The target is a thioesterase domain-containing protein from Streptomycetaceae, possibly just one domain of it: MGDRPVLGVEETRLLLAEYLPGEKGLDVVEVSADGLVLTVCPSRLPVRPGGTVSGPALFAFADVAGYVAVSAYLGATPSATLTSSSISFLEAVEPGELRARVRAERIGRRTGVFTARVEDGPGRTVALATLHFAFPGSRRRAP

The starting binder is a 113-residue nanobody: QVQLVESGGGLVQPGRSLRLSCAASGYPFSFSSMAWYRQAPGKQRELVASINLFGFPDYADSVKGRFTISRDNGKNTVYLQMNSLKPEDTAVYYCNVLRTDYWGQGTQVTVSS

Structure prediction before any mutation:
Amino acid sequence: MGDRPVLGVEETRLLLAEYLPGEKGLDVVEVSADGLVLTVCPSRLPVRPGGTVSGPALFAFADVAGYVAVSAYLGATPSATLTSSSISFLEAVEPGELRARVRAERIGRRTGVFTARVEDGPGRTVALATLHFAFPGSRRRAP
Amino acid sequence: QVQLVESGGGLVQPGRSLRLSCAASGYPFSFSSMAWYRQAPGKQRELVASINLFGFPDYADSVKGRFTISRDNGKNTVYLQMNSLKPEDTAVYYCNVLRTDYWGQGTQVTVSS
């Protein structure tokens, strides 16, 4: 089974721009056999009183990164639905560039399991999420 | 089918507050940037506030410091807290999925003595 993305970086960026036209701080910087890496501009993340990035924002980043990864692996904009998730917040996150490193752990016909590792500028893991998506099986209709 | 349903408008005295709500359905709300626009009689519709998928807000200068936009992805709802209301805030307020043609029907806000 080929557990590698079918889209490259540029194709994935085009899908991101089409799907999320209102958000300019999110970018795809790597798509490879090891998965995807996305970044988010710190100016687009809410900061809590006390100066750290909020937990809901970290989850939203992991979640959208997982959804983009599903799109890259399936080669289309699927009607994928997050059915289950968990996230561990491992470090307080100061404002700064964040990366989401997304790996496909299992891709089946109708479901997929991905992990998103959120890293700060120095590369320290600040959050770790497991994301379960349901999606329609690949269907092709010949003309 | 996308539906946006606004609520919370009304008639209030200057200096008072209102909270508008917009419940969304039929759209991937968690990944959407959401916005509030308003339109006063005889004026063009103008952007009031927007909020990205992460919760980061942007405001028109005329409302900054008085209005707060927020979202609850668990309830597919975006809010506009409007404090220190002025007569010039009188308008129909519309919820919108930013950069799309998905609009609510609007809710009237009237600020008058």
């Amino acid at each position: 089974m080929g557990d590698r993305p079918v889209l490259g970086v540029e194709e994935t960026r085009l899908l991101l721009a089409e799907y999320l036209p209102g958000e300019k701080g999110l970018d795809v910087v790597e798509v490879s056999a090891d998965g995807l890496v996305l970044t988010v501009c710190p100016s687009r993340l809410p900061v809590r009183p006390g100066g750290t990035v909020s937990g809901p924002a970290l989850f939203a980043f992991a979640d959208v990164a997982g959804y983009v990864a599903v799109s890259a692996y399936l080669g289309a904009t699927p009607s994928a639905t997050l059915t289950s998730s968990s996230i561990s917040f491992l470090e307080a996150v100061e404002p700064g560039e964040l990366r989401a490193r997304v790996r496909a752990e299992r891709i089946g016909r109708r479901t997929g399991v991905f992990t998103a590792r959120v890293e700060d500028g120095p590369g320290r893991t600040v959050a770790l999420a497991t994301l379960h998506f349901a999606f329609p099986g690949s269907r092709r209709r010949a003309p | 089918q996308v539906q946006l349903v606004e609520s919370g408008g009304g008639l209030v005295q200057p200096g008072r507050s209102l909270r508008l709500s917009c419940a969304a359905s039929g759209y991937p709300f968690s990944f959407s940037s959401m916005a509030w626009y308003r339109q006063a009689p005889g004026k063009q519709r103008e952007l009031v506030a927007s909020i990205n998928l992460f919760g980061f807000p942007d405001y028109a200068d005329s409302v900054k410091g008085r209005f707060t936009i927020s979202r609850d992805n668990g309830k597919n709802t975006v809010y506009l807290q409007m404090n220190s209301l002025k007569p010039e805030d009188t308008a129909v307020y519309y919820c919108n999925v930013l950069r799309t043609d998905y609009w609510g029907q609007g809710t009237q806000v009237t600020v008058s003595s």

Numbering runs sequentially along each chain and follows no antibody scheme. The site combines helical residues of the target (Tyr19, Arg44, Ala60, Phe61, Asp63, Val64, Tyr67), strand residues (Leu26, Val40) and loops (Leu20 to Glu23, Leu45, Pro46). It offers both nonpolar surface and charged side chains, and the nanobody meets it with all three CDRs.

All structures and binding changes here are computed, and none is measured. Each design is made from the best one so far, called the template, and compared with it.

## Design 1: Phe31Arg/Leu53Asn

The binder's Phe31, in CDR1, lies against target Leu20, Asp63, Val64 and Tyr67, while Leu53, in CDR2, touches target Glu23 and Val64. With Phe31Arg/Leu53Asn, the binder is predicted to hold the target far less firmly. No reliable pose emerges. Both nonpolar side chains covering Val64 have become polar, which is a plausible cause, though their effects cannot be separated here. The starting sequence remains the template.

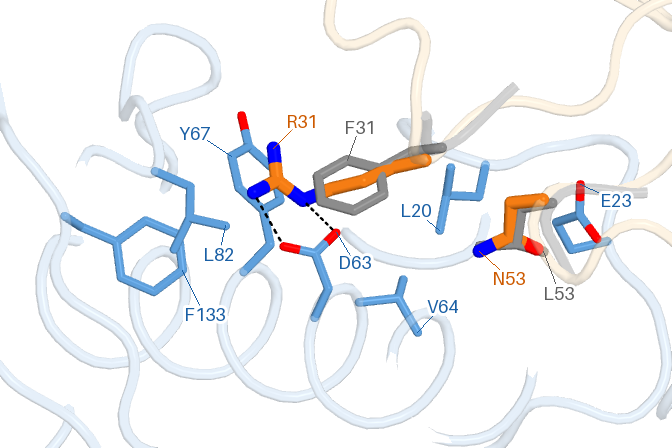
Phe31Arg/Leu53Asn near target Leu20, Glu23, Asp63, Val64 and Tyr67, with old side chains gray, new ones orange and target residues blue. The close-ups each come from a single predicted structure, whose polar contacts are dashed; the description keeps to bonds found in a majority of the models.

## Design 2: Phe56Met

Phe56, in the binder's CDR2, rests on target Arg44 and Pro46. Given Phe56Met, the model would expect essentially unaltered binding. Methionine reaches the same residues, so an aromatic ring seems unnecessary here. Elsewhere, binder Phe54 picks up target Leu26, and binder Asp58 loses its salt bridge to Arg44. The substitution is not carried forward.

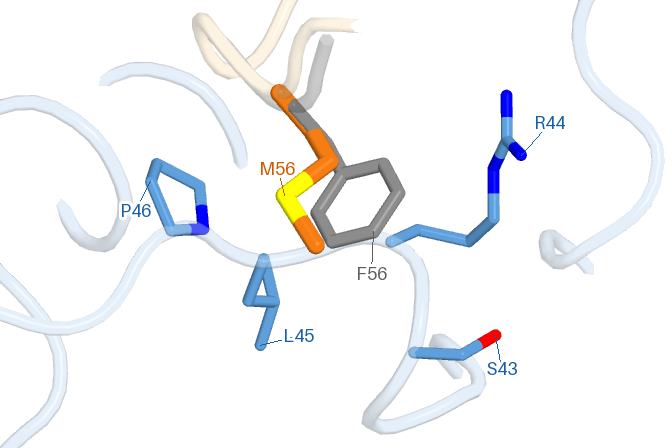
Phe56Met beside target Ser43, Arg44, Leu45 and Pro46.

## Design 3: Phe54Tyr

The CDR2 residue Phe54 sits among target Glu23, Val40, Leu45, Ala60 and Phe61. Per the model, Phe54Tyr probably impairs recognition of the target severely. The variant cannot be placed with confidence, although the only addition is a hydroxyl. I infer a snug, mostly hydrophobic pocket that lacks either room for that group or a partner to repay its loss of water. Phe54 stays.

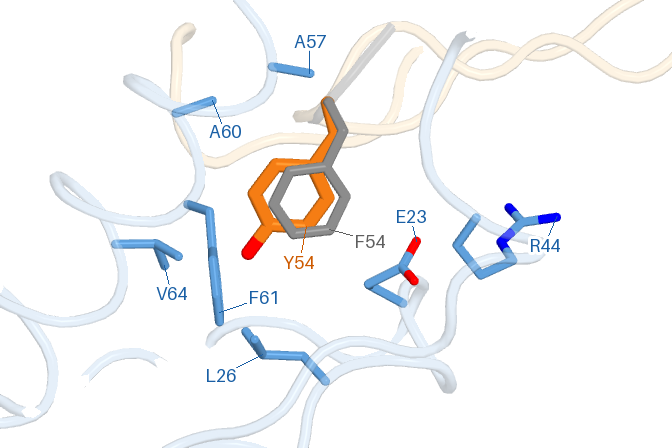
Phe54Tyr laid onto the template's pose, among target Glu23, Leu26, Ala57, Ala60, Phe61 and Val64.

## Design 4: Pro28Tyr/Phe56Tyr

Pro28, in CDR1, touches target Tyr19, and Phe56 covers target Arg44 and Pro46. With tyrosine at both positions, predicted affinity is diminished versus the template. There is no dependable pose to inspect. Added bulk at 28 or a hydroxyl at 56 could be responsible, and neither substitution is kept.

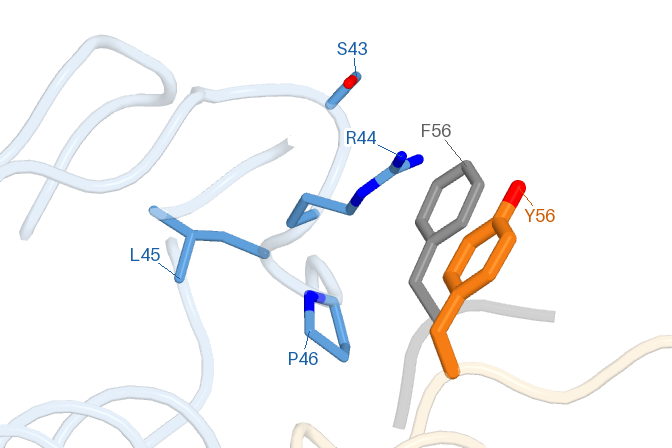
Phe56Tyr, one of the paired substitutions, next to target Arg44, Leu45 and Pro46.

## Design 5: Pro28Ser

Here the binder's Pro28, which leans on target Tyr19, is changed alone. With Pro28Ser, the modelled binder holds the target about as firmly as before. Serine makes no lasting contact with the target, which suggests that neither proline's contact nor its backbone rigidity contributes much. The template is unchanged.

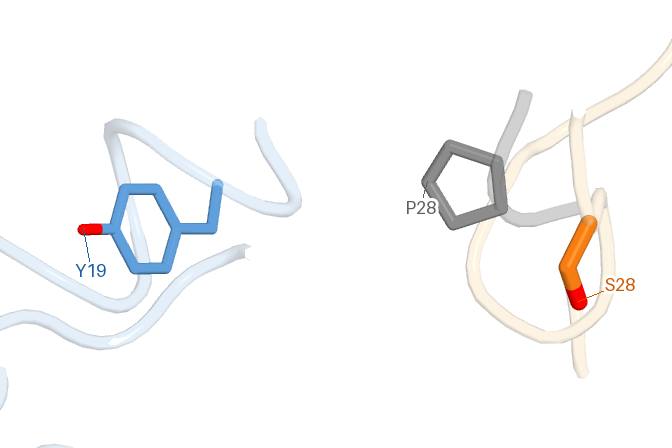
Pro28Ser beside target Tyr19.

## Design 6: Phe31Gly

This substitution removes the binder ring that spans target Leu20, Asp63, Val64 and Tyr67. Given Phe31Gly, the model would expect diminished binding, and it finds no convincing pose. Glycine presumably leaves that patch uncovered and may also loosen CDR1. Phe31 is retained.

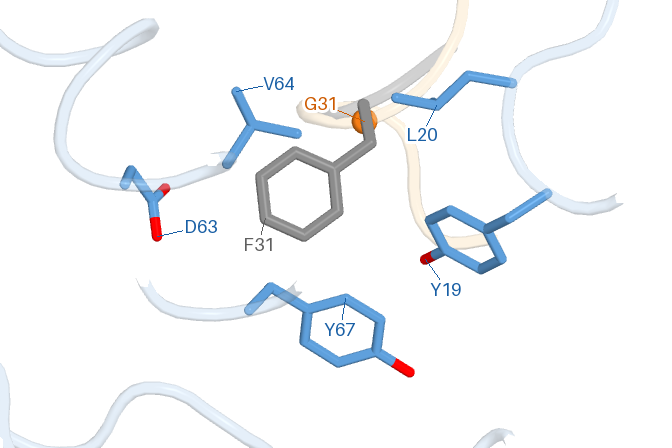
Phe31Gly laid onto the template's pose, facing target Tyr19, Leu20, Asp63, Val64 and Tyr67.

## Design 7: Asp58Ser

The binder's Asp58, in CDR2, forms a salt bridge with target Arg44. Per the model, Asp58Ser probably impairs recognition greatly, and the binder's position becomes uncertain. The lost charge pair is the obvious suspect, but design 2 loses that bridge at no apparent cost, so the contacts do not fully explain this result. Asp58 stays.

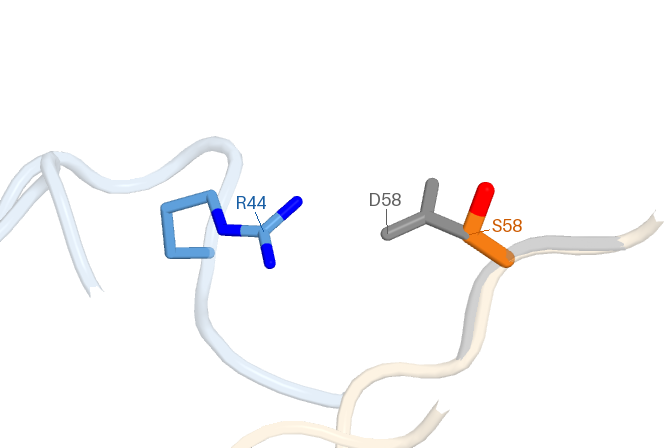
Asp58Ser laid onto the template's pose, opposite target Arg44.

## Design 8: Asp58Asn

Asparagine keeps the size and shape of the aspartate that pairs with target Arg44, but is neutral. Computed affinity falls far below the template's, again without a trustworthy pose. Taken with serine, this points to the negative charge itself. It may complement Arg44 even without a direct bridge, or help organize CDR2. The template keeps its aspartate.

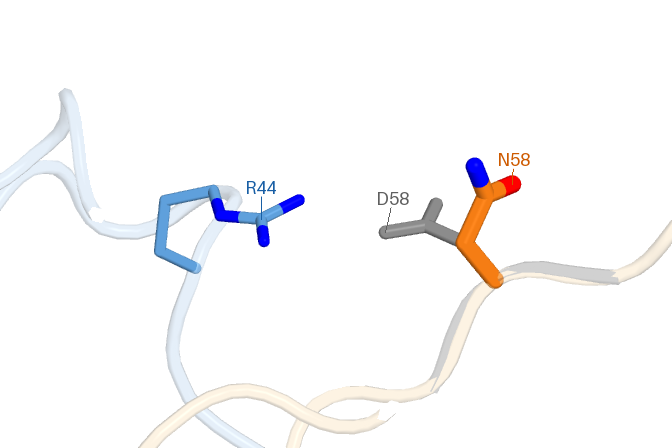
Asp58Asn laid onto the template's pose, with target Arg44.

## Design 9: Leu53Asp

Binder Leu53 lies across target Glu23 and Val64. With Leu53Asp, the binder is expected to hold the target much less firmly, and no clear arrangement is found. On the template's geometry, aspartate would bring a negative charge up to Glu23 while withdrawing nonpolar cover from Val64. Both are likely to be unfavorable, and the substitution is dropped.

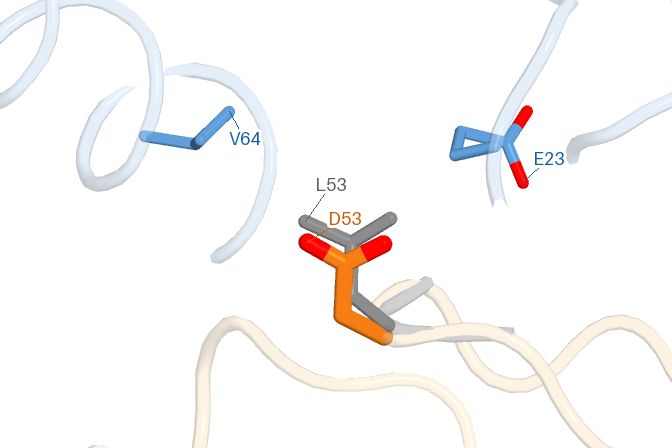
Leu53Asp laid onto the template's pose, near target Glu23 and Val64.

## Design 10: Phe31Gln

A neutral, polar side chain replaces the binder's Phe31 against target Leu20, Asp63, Val64 and Tyr67. Given Phe31Gln, the model would expect sharply diminished binding. It offers no credible pose. Glutamine could in principle hydrogen bond to Asp63, but together with glycine this result suggests that the patch needs a broad nonpolar face. Phe31 remains.

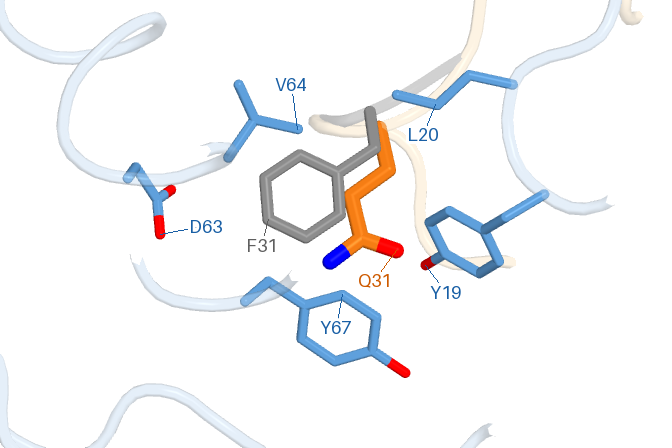
Phe31Gln laid onto the template's pose, against target Leu20, Asp63, Val64 and Tyr67.

## Design 11: Phe54Val/Asp58Trp

Binder Phe54 occupies the pocket lined by target Val40, Leu45, Ala60 and Phe61, and Asp58 pairs with target Arg44. Per the model, Phe54Val/Asp58Trp probably impairs recognition drastically, leaving the pose unresolved. Valine would likely underfill the pocket, but removing the charge at 58 is already costly in designs 7 and 8, so valine's share is unknown. Neither substitution goes forward.

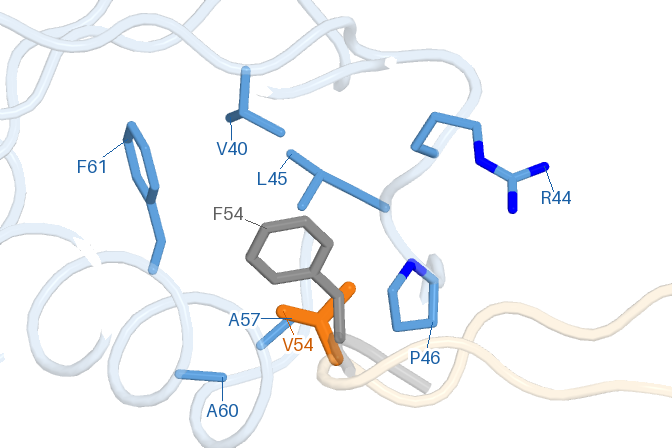
Phe54Val, one of the paired substitutions, laid onto the template's pose among target Val40, Leu45, Ala60 and Phe61.

## Design 12: Phe56Leu

Leucine replaces the binder ring resting on target Arg44 and Pro46. Predicted affinity improves over the template. Leu56 keeps both contacts, and the Asp58 salt bridge disappears, as it does with methionine. The contacts alone therefore do not explain the gain. Perhaps a compact, branched side chain fits this surface better than a ring or a flexible chain. This design becomes the template.

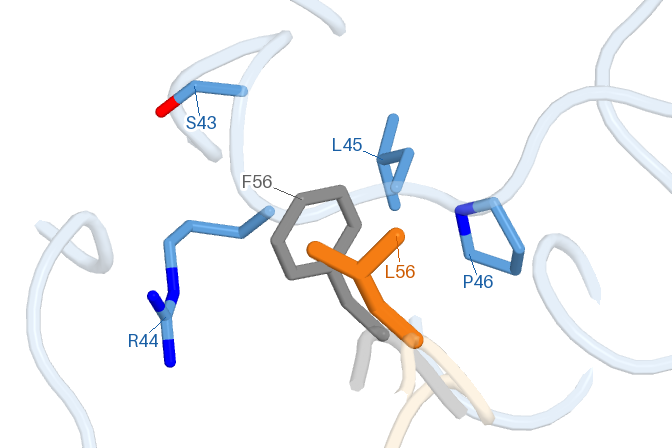
Phe56Leu alongside target Ser43, Arg44, Leu45 and Pro46.

## Design 13: Pro28Arg

In the new template, binder Pro28 no longer touches the target consistently. With Pro28Arg, the binder is predicted to hold the target more firmly. Arg28 lies against target Tyr67 and hydrogen bonds to the backbone of target Ala80. Length and hydrogen bond donors probably let it use surface that proline and serine cannot reach. Arg28 joins Leu56 in the template.

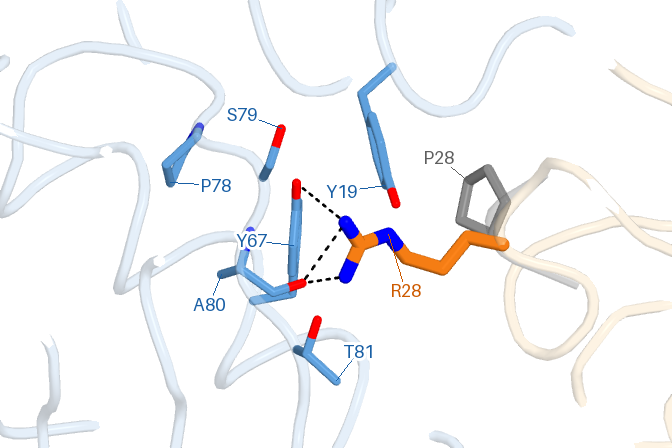
Pro28Arg with target Tyr19, Tyr67 and the stretch from Pro78 to Thr81.

## Design 14: Ser30Arg/Arg99His

Ser30, in CDR1, only grazes target Asp63, and Arg99, in CDR3, touches target Gly22. Given Ser30Arg/Arg99His, the model would expect improved binding. Arg30 now lies along Asp63 and forms a salt bridge with it, while His99 keeps the Gly22 contact. The new charge pair is an attractive explanation. However, Arg99 is close to target Lys24 in the starting complex, and a mostly neutral histidine could ease any remaining repulsion. Neither substitution is tested alone, and both enter the template.

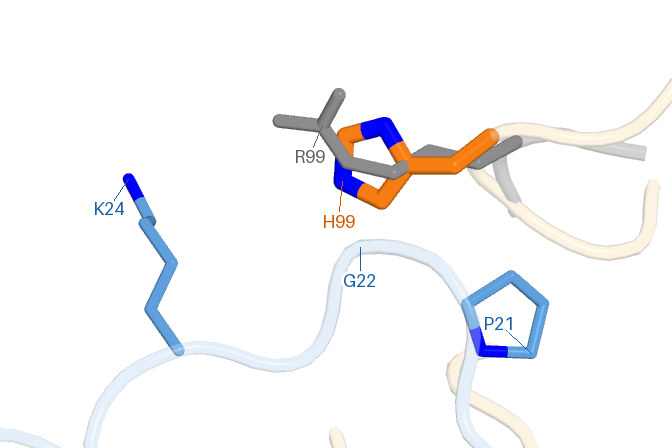
Arg99His, one of the paired substitutions, near target Pro21, Gly22 and Lys24.

## Design 15: Phe29Leu/Phe31Leu

Binder Phe29 has no persistent target contact, whereas Phe31 still covers target Leu20, Asp63, Val64 and Tyr67. Per the model, Phe29Leu/Phe31Leu probably impairs recognition. Leu29 also stays clear of the target, and Leu31 keeps Val64 and Tyr67 but loses Leu20 and Asp63. His99 gains a contact with target Pro21. Reduced coverage at 31 would fit the other results there, although Phe29 might also support the shape of CDR1. Both phenylalanines stay.

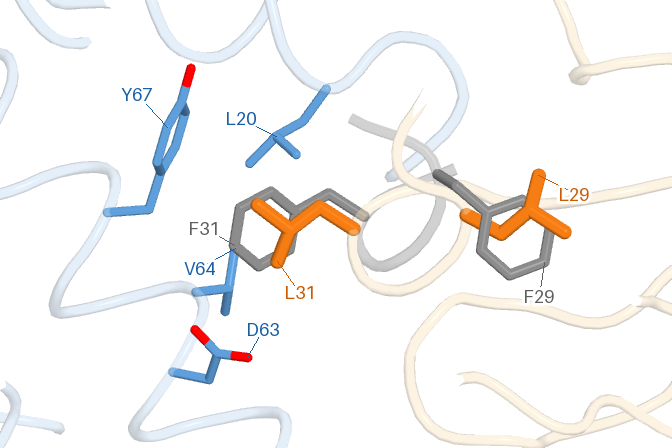
Phe29Leu/Phe31Leu with target Leu20, Asp63, Val64 and Tyr67.

## The resulting binder

The best overall is design 14, which carries Pro28Arg/Ser30Arg/Phe56Leu/Arg99His: QVQLVESGGGLVQPGRSLRLSCAASGYRFRFSSMAWYRQAPGKQRELVASINLFGLPDYADSVKGRFTISRDNGKNTVYLQMNSLKPEDTAVYYCNVLHTDYWGQGTQVTVSS

It is predicted to bind far better than the starting nanobody, with moderate confidence in the interface. In this complex, binder Arg28 lies against target Tyr19 and hydrogen bonds to it, so its partners differ from those in design 13 and are best treated as uncertain. Binder Ser33 hydrogen bonds to target Glu23, and binder Asn52 to the backbone of target Arg44.

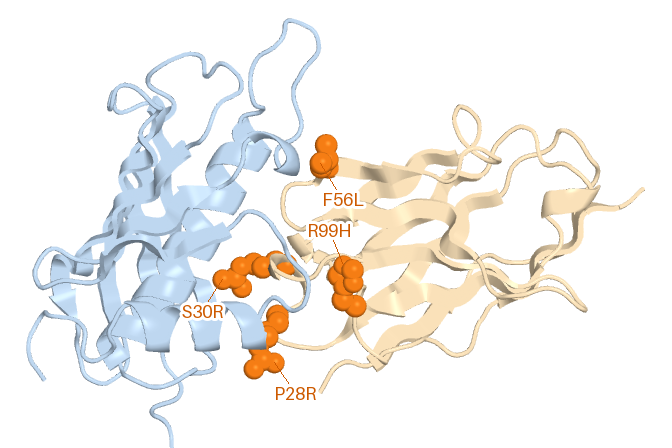
The final complex, with the target pale blue, the binder pale orange and side chains that differ from the start as orange spheres.

## What this target wants

The predictions favor a hydrophobic core built from binder positions 31, 53 and 54. Phenylalanine at 54 fills the pocket formed by target Leu26, Val40, Leu45, Ala60 and Phe61, where even tyrosine is strongly disfavored. Phenylalanine at 31 covers target Leu20, Asp63, Val64 and Tyr67, and every design with a smaller or polar residue there fares worse. Leucine suits 53, between target Glu23 and Val64, and an acid should be avoided there.

Around that core, the predictions prefer leucine at 56, against target Arg44 and Pro46, and a long arginine at 28. Arginine at 30, facing target Asp63, and histidine at 99, by target Gly22, are supported only as a pair. They also favor keeping aspartate at 58: its salt bridge is absent from the final complex, yet every neutral replacement tried comes with a large predicted loss of binding.